# Reading an Antibody Interface on Ribosomal Protein bS16

What does this binder cover? A patch built mostly from strands, with a greasy center, an acidic side and a few polar and basic residues at the rim. The target is small ribosomal subunit protein bS16 from the Parcubacteria group, a component of the bacterial ribosome. The binder is an antibody Fv, one VH and one VL domain. Every structure and every outcome here is computed by a model; none is measured.

Target, bS16: MLKIRFQRVGRKNQPHFRLVLTESTSSAKKKAKEILGFYDPVKKTSNVDPDRVKYWIDRGAQPSSTAHNFLVTKKVIEAKKIPVHKKAKPKEQVSTHNPQAAQPATPSPTA

Starting design, VH then VL: VH: QVQLQQSRAELARPGASVKMSCKASGYTFTYAYDQWVKQRPGQALEWIGYISQYSGTVKNNQKFKDKATLTADKSSSTAYMQLSSLTSDDSAVYYCARNEFTLDYWGQGTTLTVSS VL: DIVLTQSPAILSVTPGDSVSLSCRASQSVLFVLHWYQQRSHESPRLLITYANERESGIPSRFSGNGSGTDFTLNINSVETEDFGMYFCQQSFQTPYTFGGGTKLEIK

Modelled complex:
């Protein structure tokens, strides 16, 4: 299964993010199949390839909740944003993804 | 593997228009960005713009918005650039290249000479 | 527009030398900086993407580093086929822009 997620890059104190296409079975540190965009959370600047994102979504790629909301904000997709309930006891919820999280930390998908 | 074949060199007079082409082979044209780049002799590369073959969206460098018109024909896997109101400043080699964020594949270039 | 300033403009070396080419951006482009080689009478050729990722088929003597505004292309043990022009390019923000180039020439 293909996923669209943020991948943290750069130095520990200089977070930069790539929006990437990956296999759901792949480590987050493994080379992405394709780079779809970029995000700087400090300067709030970004770029995204809207046609490539739509192409992969049409082929069944699933964005993480964070990637989905980003794509809605960028008007790449027309959809409702997914609520992110940070605090709530809903640690049992399966929809949350932190774009700064190191993806290889758990065997479970953090999508 | 992708190959980009550009049209032959053009000789034109000031004030004329030319339309040059870039034909892709080796993969689906529908899911690509065709970029156009200008290089005058001994000079740096200048980005003209791109056209998305998926959506038809065009992005132009504002410097070229009234000079260059980008189009594509999905059925022939060919992208086109029309240059209008030619002047001697338009004499250059024009490259097509793919894709949006990196220019992985380049055509051989089309030389345009504008002279009276 | 994001201006990319390459230095030096000309770099004269003997085959076997190791060199570094600089590219500086007028504002941050994060890691979205790419390097191209252009030999005389040829189209540009992609060498390095995203600051430090070598393209398939590019010899390992080529490497890149940097982020933000300061980027470097390294060539270890220059070979005769390496002489030509080198350009950096950013695709972080439209209009995409190129540096003025560095000419690598035989001493």
């Amino acid at each position: 299964m293909l996923k669209i997620r943020f991948q943290r890059v750069g130095r520990k104190n200089q977070p930069h993010f790539r929006l990437v296409l990956t296999e759901s079975t792949s480590s987050a540190k493994k080379k992405a199949k394709e780079i779809l965009g970029f995000y700087d959370p400090v300067k709030k600047t970004s770029n995204v390839d809207p046609d490539r994102v739509k192409y992969w979504i049409d082929r069944g790629a699933q964005p993480s909740s964070t990637a989905h909301n980003f794509l809605v904000t960028k008007k790449v997709i027309e959809a409702k944003k997914i609520p992110v309930h940070k605090k709530a006891k809903p640690k049992e919820q399966v929809s949350t993804h932190n774009p700064q999280a190191a993806q290889p930390a758990t065997p479970s998908p953090t999508a | 593997q992708v190959q980009l074949q550009q049209s032959r060199a053009e000789l034109a007079r000031p004030g004329a228009s030319v339309k040059m082409s870039c034909k892709a082979s080796g993969y689906t044209f529908t899911y690509a960005y065709d970029q156009w780049v200008k290089q005058r002799p001994g000079q740096a590369l200048e980005w003209i713009g791109y056209i998305s073959q998926y959506s038809g969206t065009v992005k132009n460098n504002q410097k070229f918005k009234d000079k260059a018109t980008l189009t594509a024909d999905k059925s022939s896997s060919t992208a086109y650039m029309q240059l209008s109101s030619l002047t001697s400043d338009d004499s250059a080699v024009y490259y097509c290249a793919r894709n949006e964020f990196t220019l992985d594949y380049w055509g051989q270039g089309t030389t345009l000479t504008v002279s009276s | 527009d994001i201006v990319l300033t390459q230095s030096p403009a000309i770099l004269s070396v003997t085959p076997g030398d190791s060199v570094s080419l600089s590219c500086r951006a007028s504002q941050s482009v994060l890691f979205v900086l790419h390097w191209y080689q252009q030999r005389s009478h040829e189209s540009p050729r992609l060498l390095i993407t995203y600051a430090n990722e070598r393209e398939s088929g590019i010899p390992s003597r080529f490497s890149g580093n940097g982020s933000g505004t300061d980027f470097t292309l390294n060539i270890n043990s220059v070979e005769t086929e390496d002489f030509g022009m080198y350009f950096c390019q950013q695709s972080f923000q439209t209009p995409y822009t190129f540096g003025g180039g560095t000419k690598l020439e035989i001493k």

Residues are numbered sequentially along each chain, not by an antibody scheme. In the starting model, VH faces the acidic side: Tyr33, Ser52 and Ser55 hydrogen-bond to target Asp49 or Asp51, while Phe101 lies across the strand residues from Leu36 to Asp49. VL covers the rest. Its Phe31 and Tyr50 meet greasy target residues, Glu53 forms a salt bridge with target Arg18, and the backbones of Ser91 and Phe92 hydrogen-bond to target Asn47.

Each variant below starts from the template, the best design so far.

## VH p.Tyr31Ser, VH p.Tyr33Phe, VL p.Leu30Phe

What happens when CDR-H1 loses one tyrosine to serine and another to phenylalanine, while CDR-L1 trades leucine for an aromatic ring?

Result: the variant is far less likely to bind, by the model, and the template stays. In the template, VH Tyr31 rests on target Tyr55, VH Tyr33 hydrogen-bonds to Asp49, and VL Leu30 touches His16 and Asp40. The variant has no reliable placement, so no new contacts can be read. Phenylalanine lacks tyrosine's hydroxyl, so a lost polar contact at Asp49 may contribute, though three substitutions share the outcome.

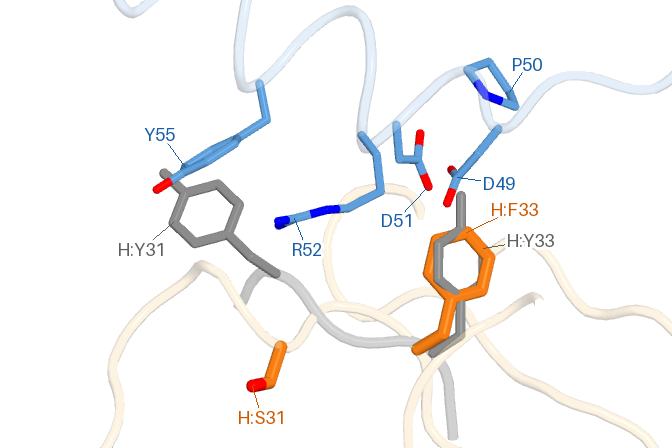
Close-up of VH p.Tyr33Phe and p.Tyr31Ser, old side chains gray and new ones orange, with target residues Asp49, Pro50, Asp51, Arg52 and Tyr55 in blue. Dashes in these pictures mark polar contacts in a single prediction; a bond that most other predictions lack is treated as absent in the text.

## VH p.Tyr33Ile, VH p.Ser52Gly, VL p.Tyr96Phe

Can a greasy, non-aromatic side chain serve at VH position 33, with glycine at 52 in CDR-H2 and phenylalanine at 96 in CDR-L3?

Result: predicted affinity falls sharply, and the template is unchanged. VH Tyr33 and Ser52 hydrogen-bond to target Asp49 and Asp51, whereas VL Tyr96 makes only marginal contact with Asn47. The new complex cannot be placed with confidence. Isoleucine and glycine have no polar side-chain group to offer the two acids, which is a likely but unisolated reason.

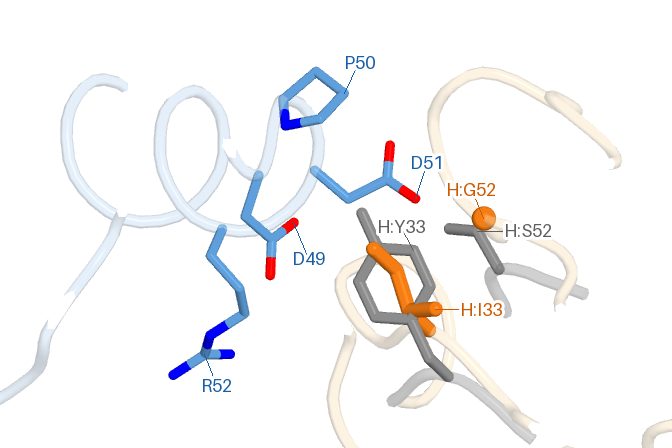
Close-up of VH p.Tyr33Ile and p.Ser52Gly, with target residues Asp49, Pro50, Asp51 and Arg52.

## VL p.Tyr50Asp, VL p.Glu53Phe

CDR-L2 now changes at two places: an acid replaces an aromatic ring, and an aromatic ring replaces an acid. Does the swap balance out?

Result: it is expected to hurt badly, so neither substitution is kept. VL Tyr50 lies against target Ile35 and Phe38, and VL Glu53 pairs with Arg18. No dependable pose remains to show what replaces them. Phenylalanine carries no charge to pair with Arg18, so losing that salt bridge may be part of the cost.

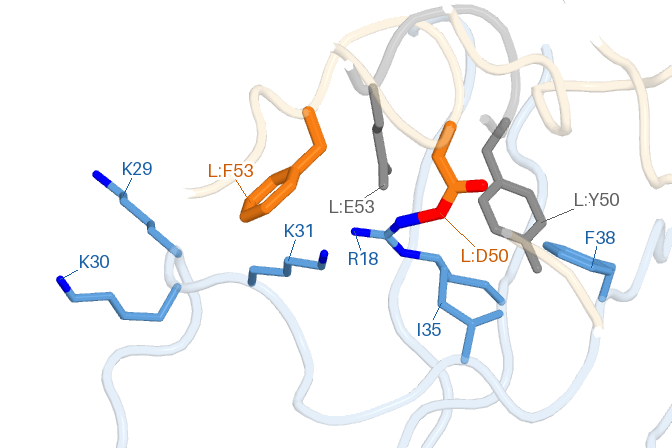
Close-up of VL p.Tyr50Asp and p.Glu53Phe, with target residues Arg18, Lys29, Lys30, Lys31, Ile35 and Phe38.

## VL p.Val32Phe, VL p.Ser91Asp

Would a larger greasy residue in CDR-L1 and a charged one in CDR-L3 be tolerated?

Result: by the model, this pair is far less likely to bind, and the template stands. VL Val32 touches target Phe38. VL Ser91 hydrogen-bonds to Asn47 through its backbone, so changing its side chain need not remove that bond. With no trustworthy placement for the variant, the contacts do not explain the result.

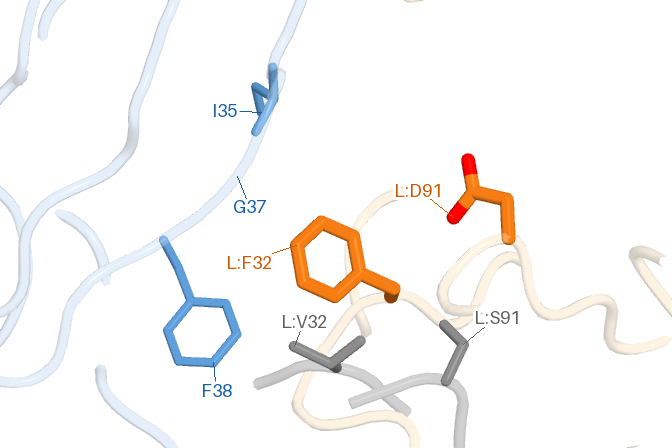
Close-up of VL p.Val32Phe and p.Ser91Asp, with target residues Ile35, Gly37 and Phe38.

## VH p.Ser52Asn, VL p.Leu30Phe, VL p.Tyr50Trp

Here all three side chains grow: one in CDR-H2, one in CDR-L1 and one in CDR-L2. Does more reach mean more grip?

Result: the combination is predicted to destabilize the complex strongly, and none of it carries forward. In the template, VH Ser52 hydrogen-bonds to target Asp51, VL Leu30 touches His16 and Asp40, and VL Tyr50 covers Ile35 and Phe38. The model finds no confident arrangement for the variant. The added bulk may fit poorly somewhere, but nothing here says where.

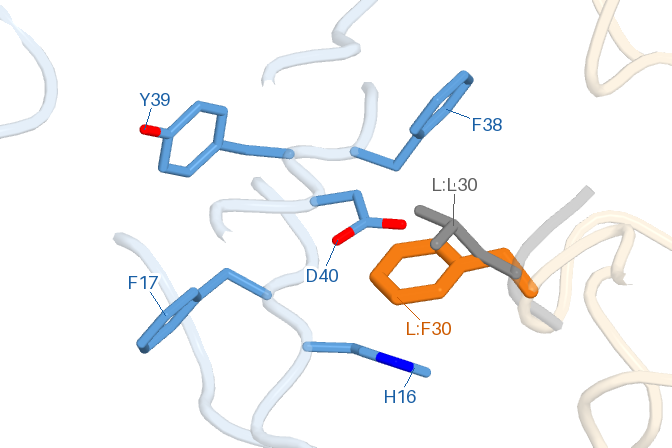
Close-up of VL p.Leu30Phe, with target residues His16, Phe17, Phe38, Tyr39 and Asp40.

## VH p.Glu100Gly, VL p.Phe31Tyr, VL p.Tyr50Thr

VH Glu100 sits in CDR-H3. What if glycine removes its charge while VL gains a hydroxyl at 31 and loses a ring at 50?

Result: predicted affinity drops steeply; the template remains. VH Glu100 lies close to target Asp49, acid beside acid, so its removal might look attractive. VL Phe31 covers Val9 and His16, and VL Tyr50 covers Ile35 and Phe38. The variant's own contacts cannot be read. Threonine offers less surface to the greasy pair than tyrosine, a plausible contributor among three changes.

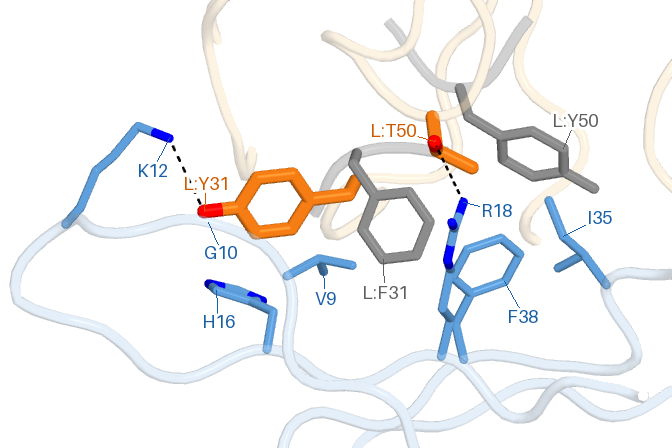
Close-up of VL p.Phe31Tyr and p.Tyr50Thr, with target residues Val9, Gly10, Lys12, His16, Arg18, Ile35 and Phe38.

## VH p.Phe101Trp, VL p.Thr94Tyr

Can the aromatic residue in CDR-H3 be made larger, with a tyrosine added in CDR-L3?

Result: the variant is more likely to bind, by the model, and both substitutions enter the template. VH Phe101 touches target residues Leu36 to Phe38 and Asn47 to Asp49. Trp101 keeps Phe38, Asn47 and Asp49, adds Ile35, and hydrogen-bonds through its side chain to the backbone of Ile35. VL Tyr94 makes only marginal contact with Asn47, where Thr94 has none that is steady. Tryptophan's mix of greasy surface and a polar group probably suits this strand, though the pair is not separated.

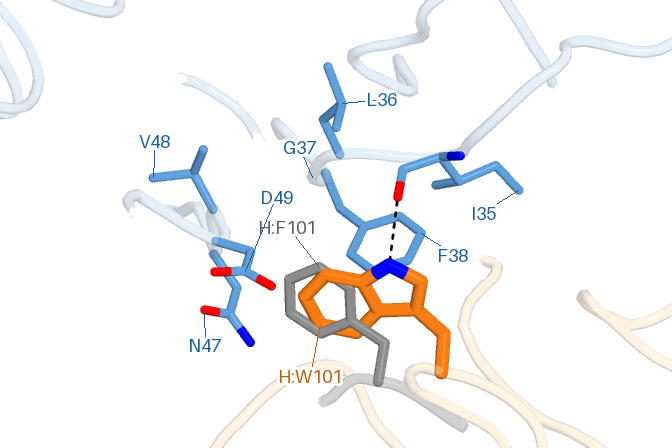
Close-up of VH p.Phe101Trp, with target residues Ile35, Leu36, Gly37, Phe38, Asn47, Val48 and Asp49.

## VH p.Thr30Ser, VH p.Ser52Asn, VH p.Glu100Leu

Three VH loops change together. What follows from serine at 30, asparagine at 52 and a neutral, greasy leucine at 100?

Result: this trio is expected to help, and all three substitutions join the template. VH Glu100 sits near target Glu34 and Asp49, both also acidic; Leu100 still touches Asp49 without the charge. VH Ser52 has no steady contact in the current template, while Asn52 hydrogen-bonds to Asp51. Position 30 contacts nothing steadily before or after. Relief from like charges is a reasonable inference, but the gain belongs to the set.

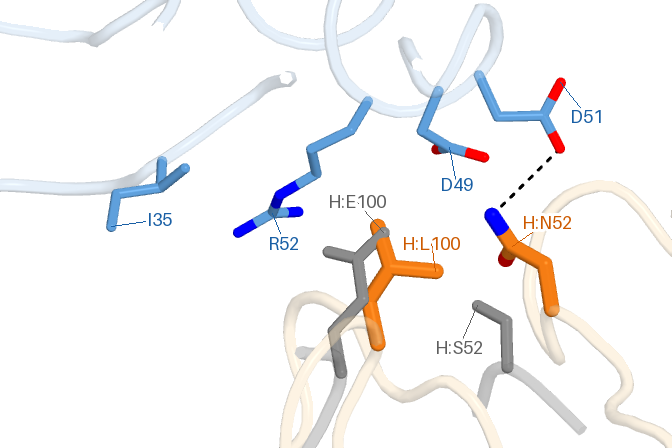
Close-up of VH p.Glu100Leu and p.Ser52Asn, with target residues Ile35, Asp49, Asp51 and Arg52.

## VH p.Tyr50Arg, VL p.Phe92Leu

What does a positive charge in CDR-H2 do when, at the same time, CDR-L3 gives up an aromatic ring for leucine?

Result: predicted affinity hardly moves, and the template is retained. VH Tyr50 only grazes target Asp49; Arg50 forms a salt bridge with it. VL Leu92 keeps its contact with Phe38 and its backbone hydrogen bond to Asn47, but loses Thr45 and Ser46. The backbone bond from VL Ser91 to Asn47 also disappears. Gain and loss may offset each other.

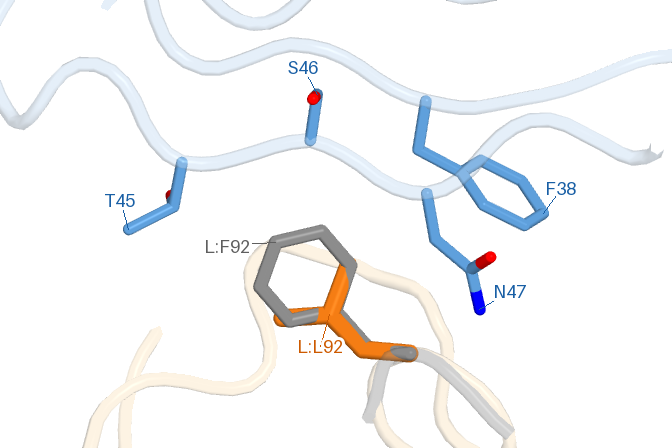
Close-up of VL p.Phe92Leu, with target residues Phe38, Thr45, Ser46 and Asn47.

## VH p.Tyr31Trp, VL p.Phe92Thr

Is a bigger ring at VH 31 useful when VL 92 becomes small and polar?

Result: no; the complex is predicted to be strongly destabilized, and the template holds. VH Tyr31 rests on target Tyr55, and VL Phe92 covers Phe38, Thr45 and Ser46. The variant yields no reliable pose. Threonine has less greasy surface for Phe38 than phenylalanine or leucine, which may matter, although Trp31 cannot be excluded as the cause.

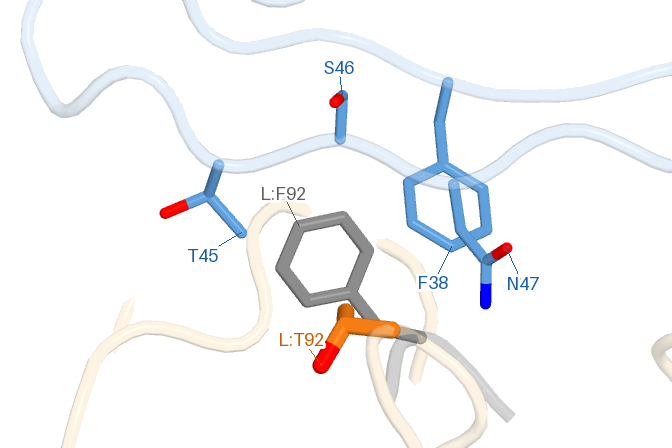
Close-up of VL p.Phe92Thr, with target residues Phe38, Thr45, Ser46 and Asn47.

## VH p.Tyr50Arg, VH p.Tyr54Pro

Arginine returns at VH 50, now beside a proline at 54 in the same loop. What does this pairing do?

Result: the model rates it more likely to bind, and both substitutions become part of the template. VH Arg50 gains a salt bridge with target Asp49, where Tyr50 has only slight contact. Position 54 has no steady target contact with either residue. Opposite charges attract, so Arg50 is a sensible candidate for the gain, but Pro54 is not ruled out.

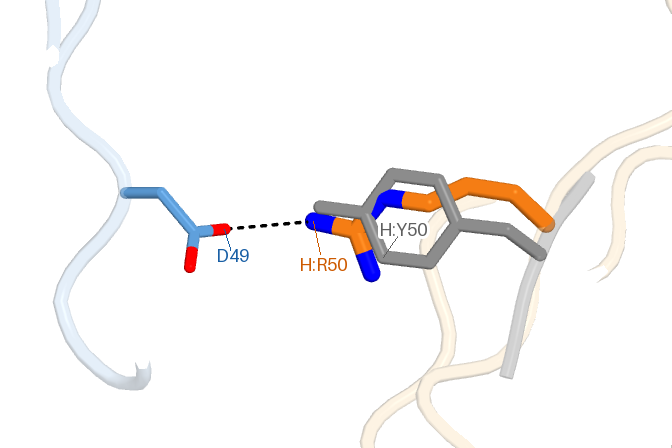
Close-up of VH p.Tyr50Arg, with target residue Asp49.

## VH p.Tyr33Arg, VL p.Ser91His

If one arginine can face the acids, can another replace VH Tyr33, with histidine at VL 91?

Result: binding is predicted to be far less likely, so the template is kept. VH Tyr33 hydrogen-bonds to target Asp49 and also touches Arg52. VL Ser91 uses its backbone to reach Asn47. No confident placement survives, and the contacts leave the cause open.

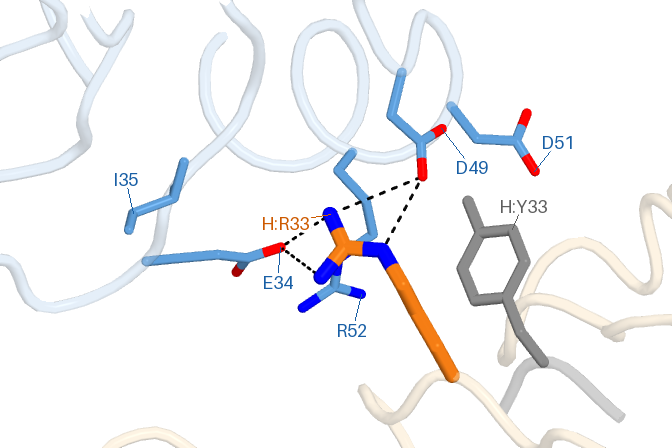
Close-up of VH p.Tyr33Arg, with target residues Glu34, Ile35, Asp49, Asp51 and Arg52.

## VH p.Tyr31Arg, VH p.Tyr33Ser, VH p.Leu100Met

Does a charge at VH 31 make up for a much smaller residue at 33, with methionine at 100?

Result: the set is expected to hurt, plainly though not drastically, and is dropped. VH Arg31 gains a salt bridge with target Glu34 but sits near the like charge of Arg52. Ser33 loses every steady contact that Tyr33 makes with Asp49 and Arg52. Met100 keeps Asp49 and adds Arg52. Serine is probably too small to replace tyrosine here.

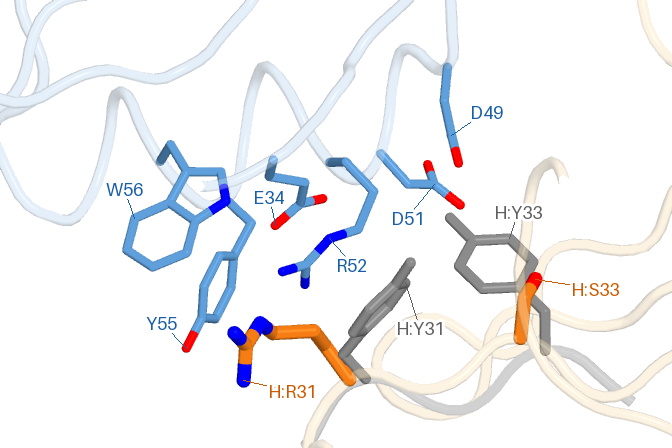
Close-up of VH p.Tyr31Arg and p.Tyr33Ser, with target residues Glu34, Asp49, Asp51, Arg52, Tyr55 and Trp56.

## VH p.Leu100Ile, VL p.Tyr94Phe

How much depends on the exact shape of the greasy residue at VH 100, or on the hydroxyl at VL 94?

Result: little, it seems; predicted affinity stays about level and the template does not change. VH Leu100 rests on target Asp49, while Ile100 has only slight contact with Asp49 and Arg52. VL 94 stays marginal at Asn47 either way. The two side chains in each swap are similar in character, which fits the small effect.

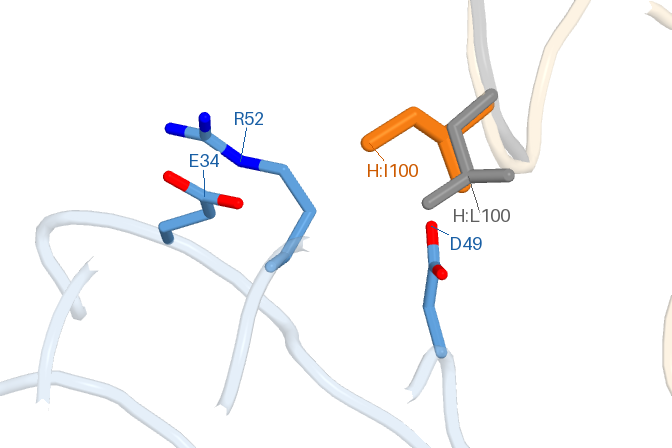
Close-up of VH p.Leu100Ile, with target residues Glu34, Asp49 and Arg52.

## VH p.Tyr33Trp, VH p.Asn52Lys

Lysine at VH 52 brings a positive charge toward the acids, and tryptophan keeps position 33 aromatic. Is that enough?

Result: the pair is far less likely to bind, by the model, and the template survives. VH Lys52 gains salt bridges with target Asp49 and Asp51. Yet Trp33 loses Asp49 and keeps only Arg52, and VH Arg50, Ser55 and Thr57 lose their bonds to the two aspartates. The new charge pairs probably do not repay the lost network.

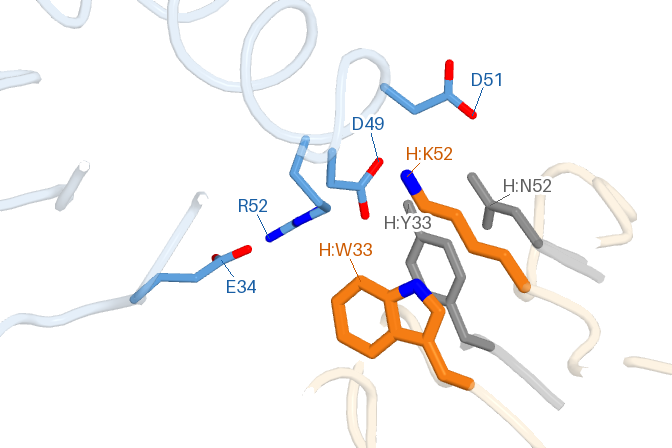
Close-up of VH p.Tyr33Trp and p.Asn52Lys, with target residues Glu34, Asp49, Asp51 and Arg52.

## VH p.Tyr31Asn, VH p.Arg50Tyr, VL p.Gln93Met

What if VH 50 goes back to tyrosine, while VH 31 becomes asparagine and VL 93 methionine?

Result: the model sees about the same binding, and the template keeps its residues. VH Asn31 still touches target Arg52. Tyr50 gives up the salt bridge with Asp49 for slight contact, and VL 93 remains marginal at Asn47. The lost charge pair may be offset elsewhere, but the contacts do not show how.

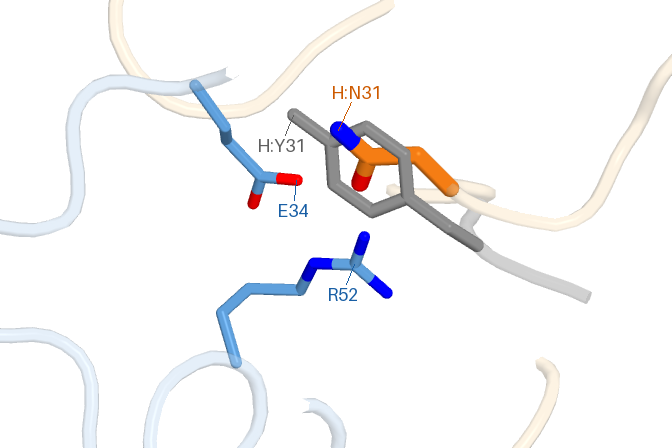
Close-up of VH p.Tyr31Asn, with target residues Glu34 and Arg52.

## The best design of the series

The best design is the template formed with VH Arg50 and Pro54. It also carries VH Ser30, Asn52, Leu100 and Trp101, and VL Tyr94. It is predicted to bind far better than the start.

Final design, VH then VL: VH: QVQLQQSRAELARPGASVKMSCKASGYTFSYAYDQWVKQRPGQALEWIGRINQPSGTVKNNQKFKDKATLTADKSSSTAYMQLSSLTSDDSAVYYCARNLWTLDYWGQGTTLTVSS VL: DIVLTQSPAILSVTPGDSVSLSCRASQSVLFVLHWYQQRSHESPRLLITYANERESGIPSRFSGNGSGTDFTLNINSVETEDFGMYFCQQSFQYPYTFGGGTKLEIK

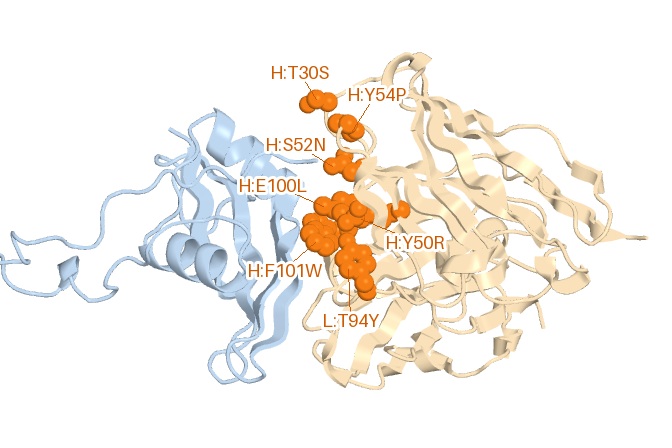
The whole final complex, target pale blue and binder pale orange, with side chains that differ from the start shown as orange spheres.

## What this target wants from a binder

Which positions carry the predicted interface? On VH, the predictions favor keeping Tyr33, which meets target Asp49 and Arg52: all five replacements fare worse, though always with partners. Near Asp49 and Asp51, they favor polar or positive side chains that work together, such as Asn52 with Arg50. Arg50's own value is uncertain, and Lys52 shows that extra charge can accompany the loss of other bonds. At VH 100, a neutral, greasy residue looks preferable to an acid; at 101, a large aromatic one suits the strand around Ile35 and Phe38.

On VL, the predictions favor keeping Tyr50 against Ile35 and Phe38, and Glu53 opposite Arg18. Position 92 seems to need greasy surface: leucine is tolerated in one pairing, while threonine appears in a poor one. Leu30, Val32 and Ser91 are best left alone until tested singly.

What should be avoided? Acids facing Glu34 and Asp49, small residues at VH 33, and several changes at once to contacts that already work.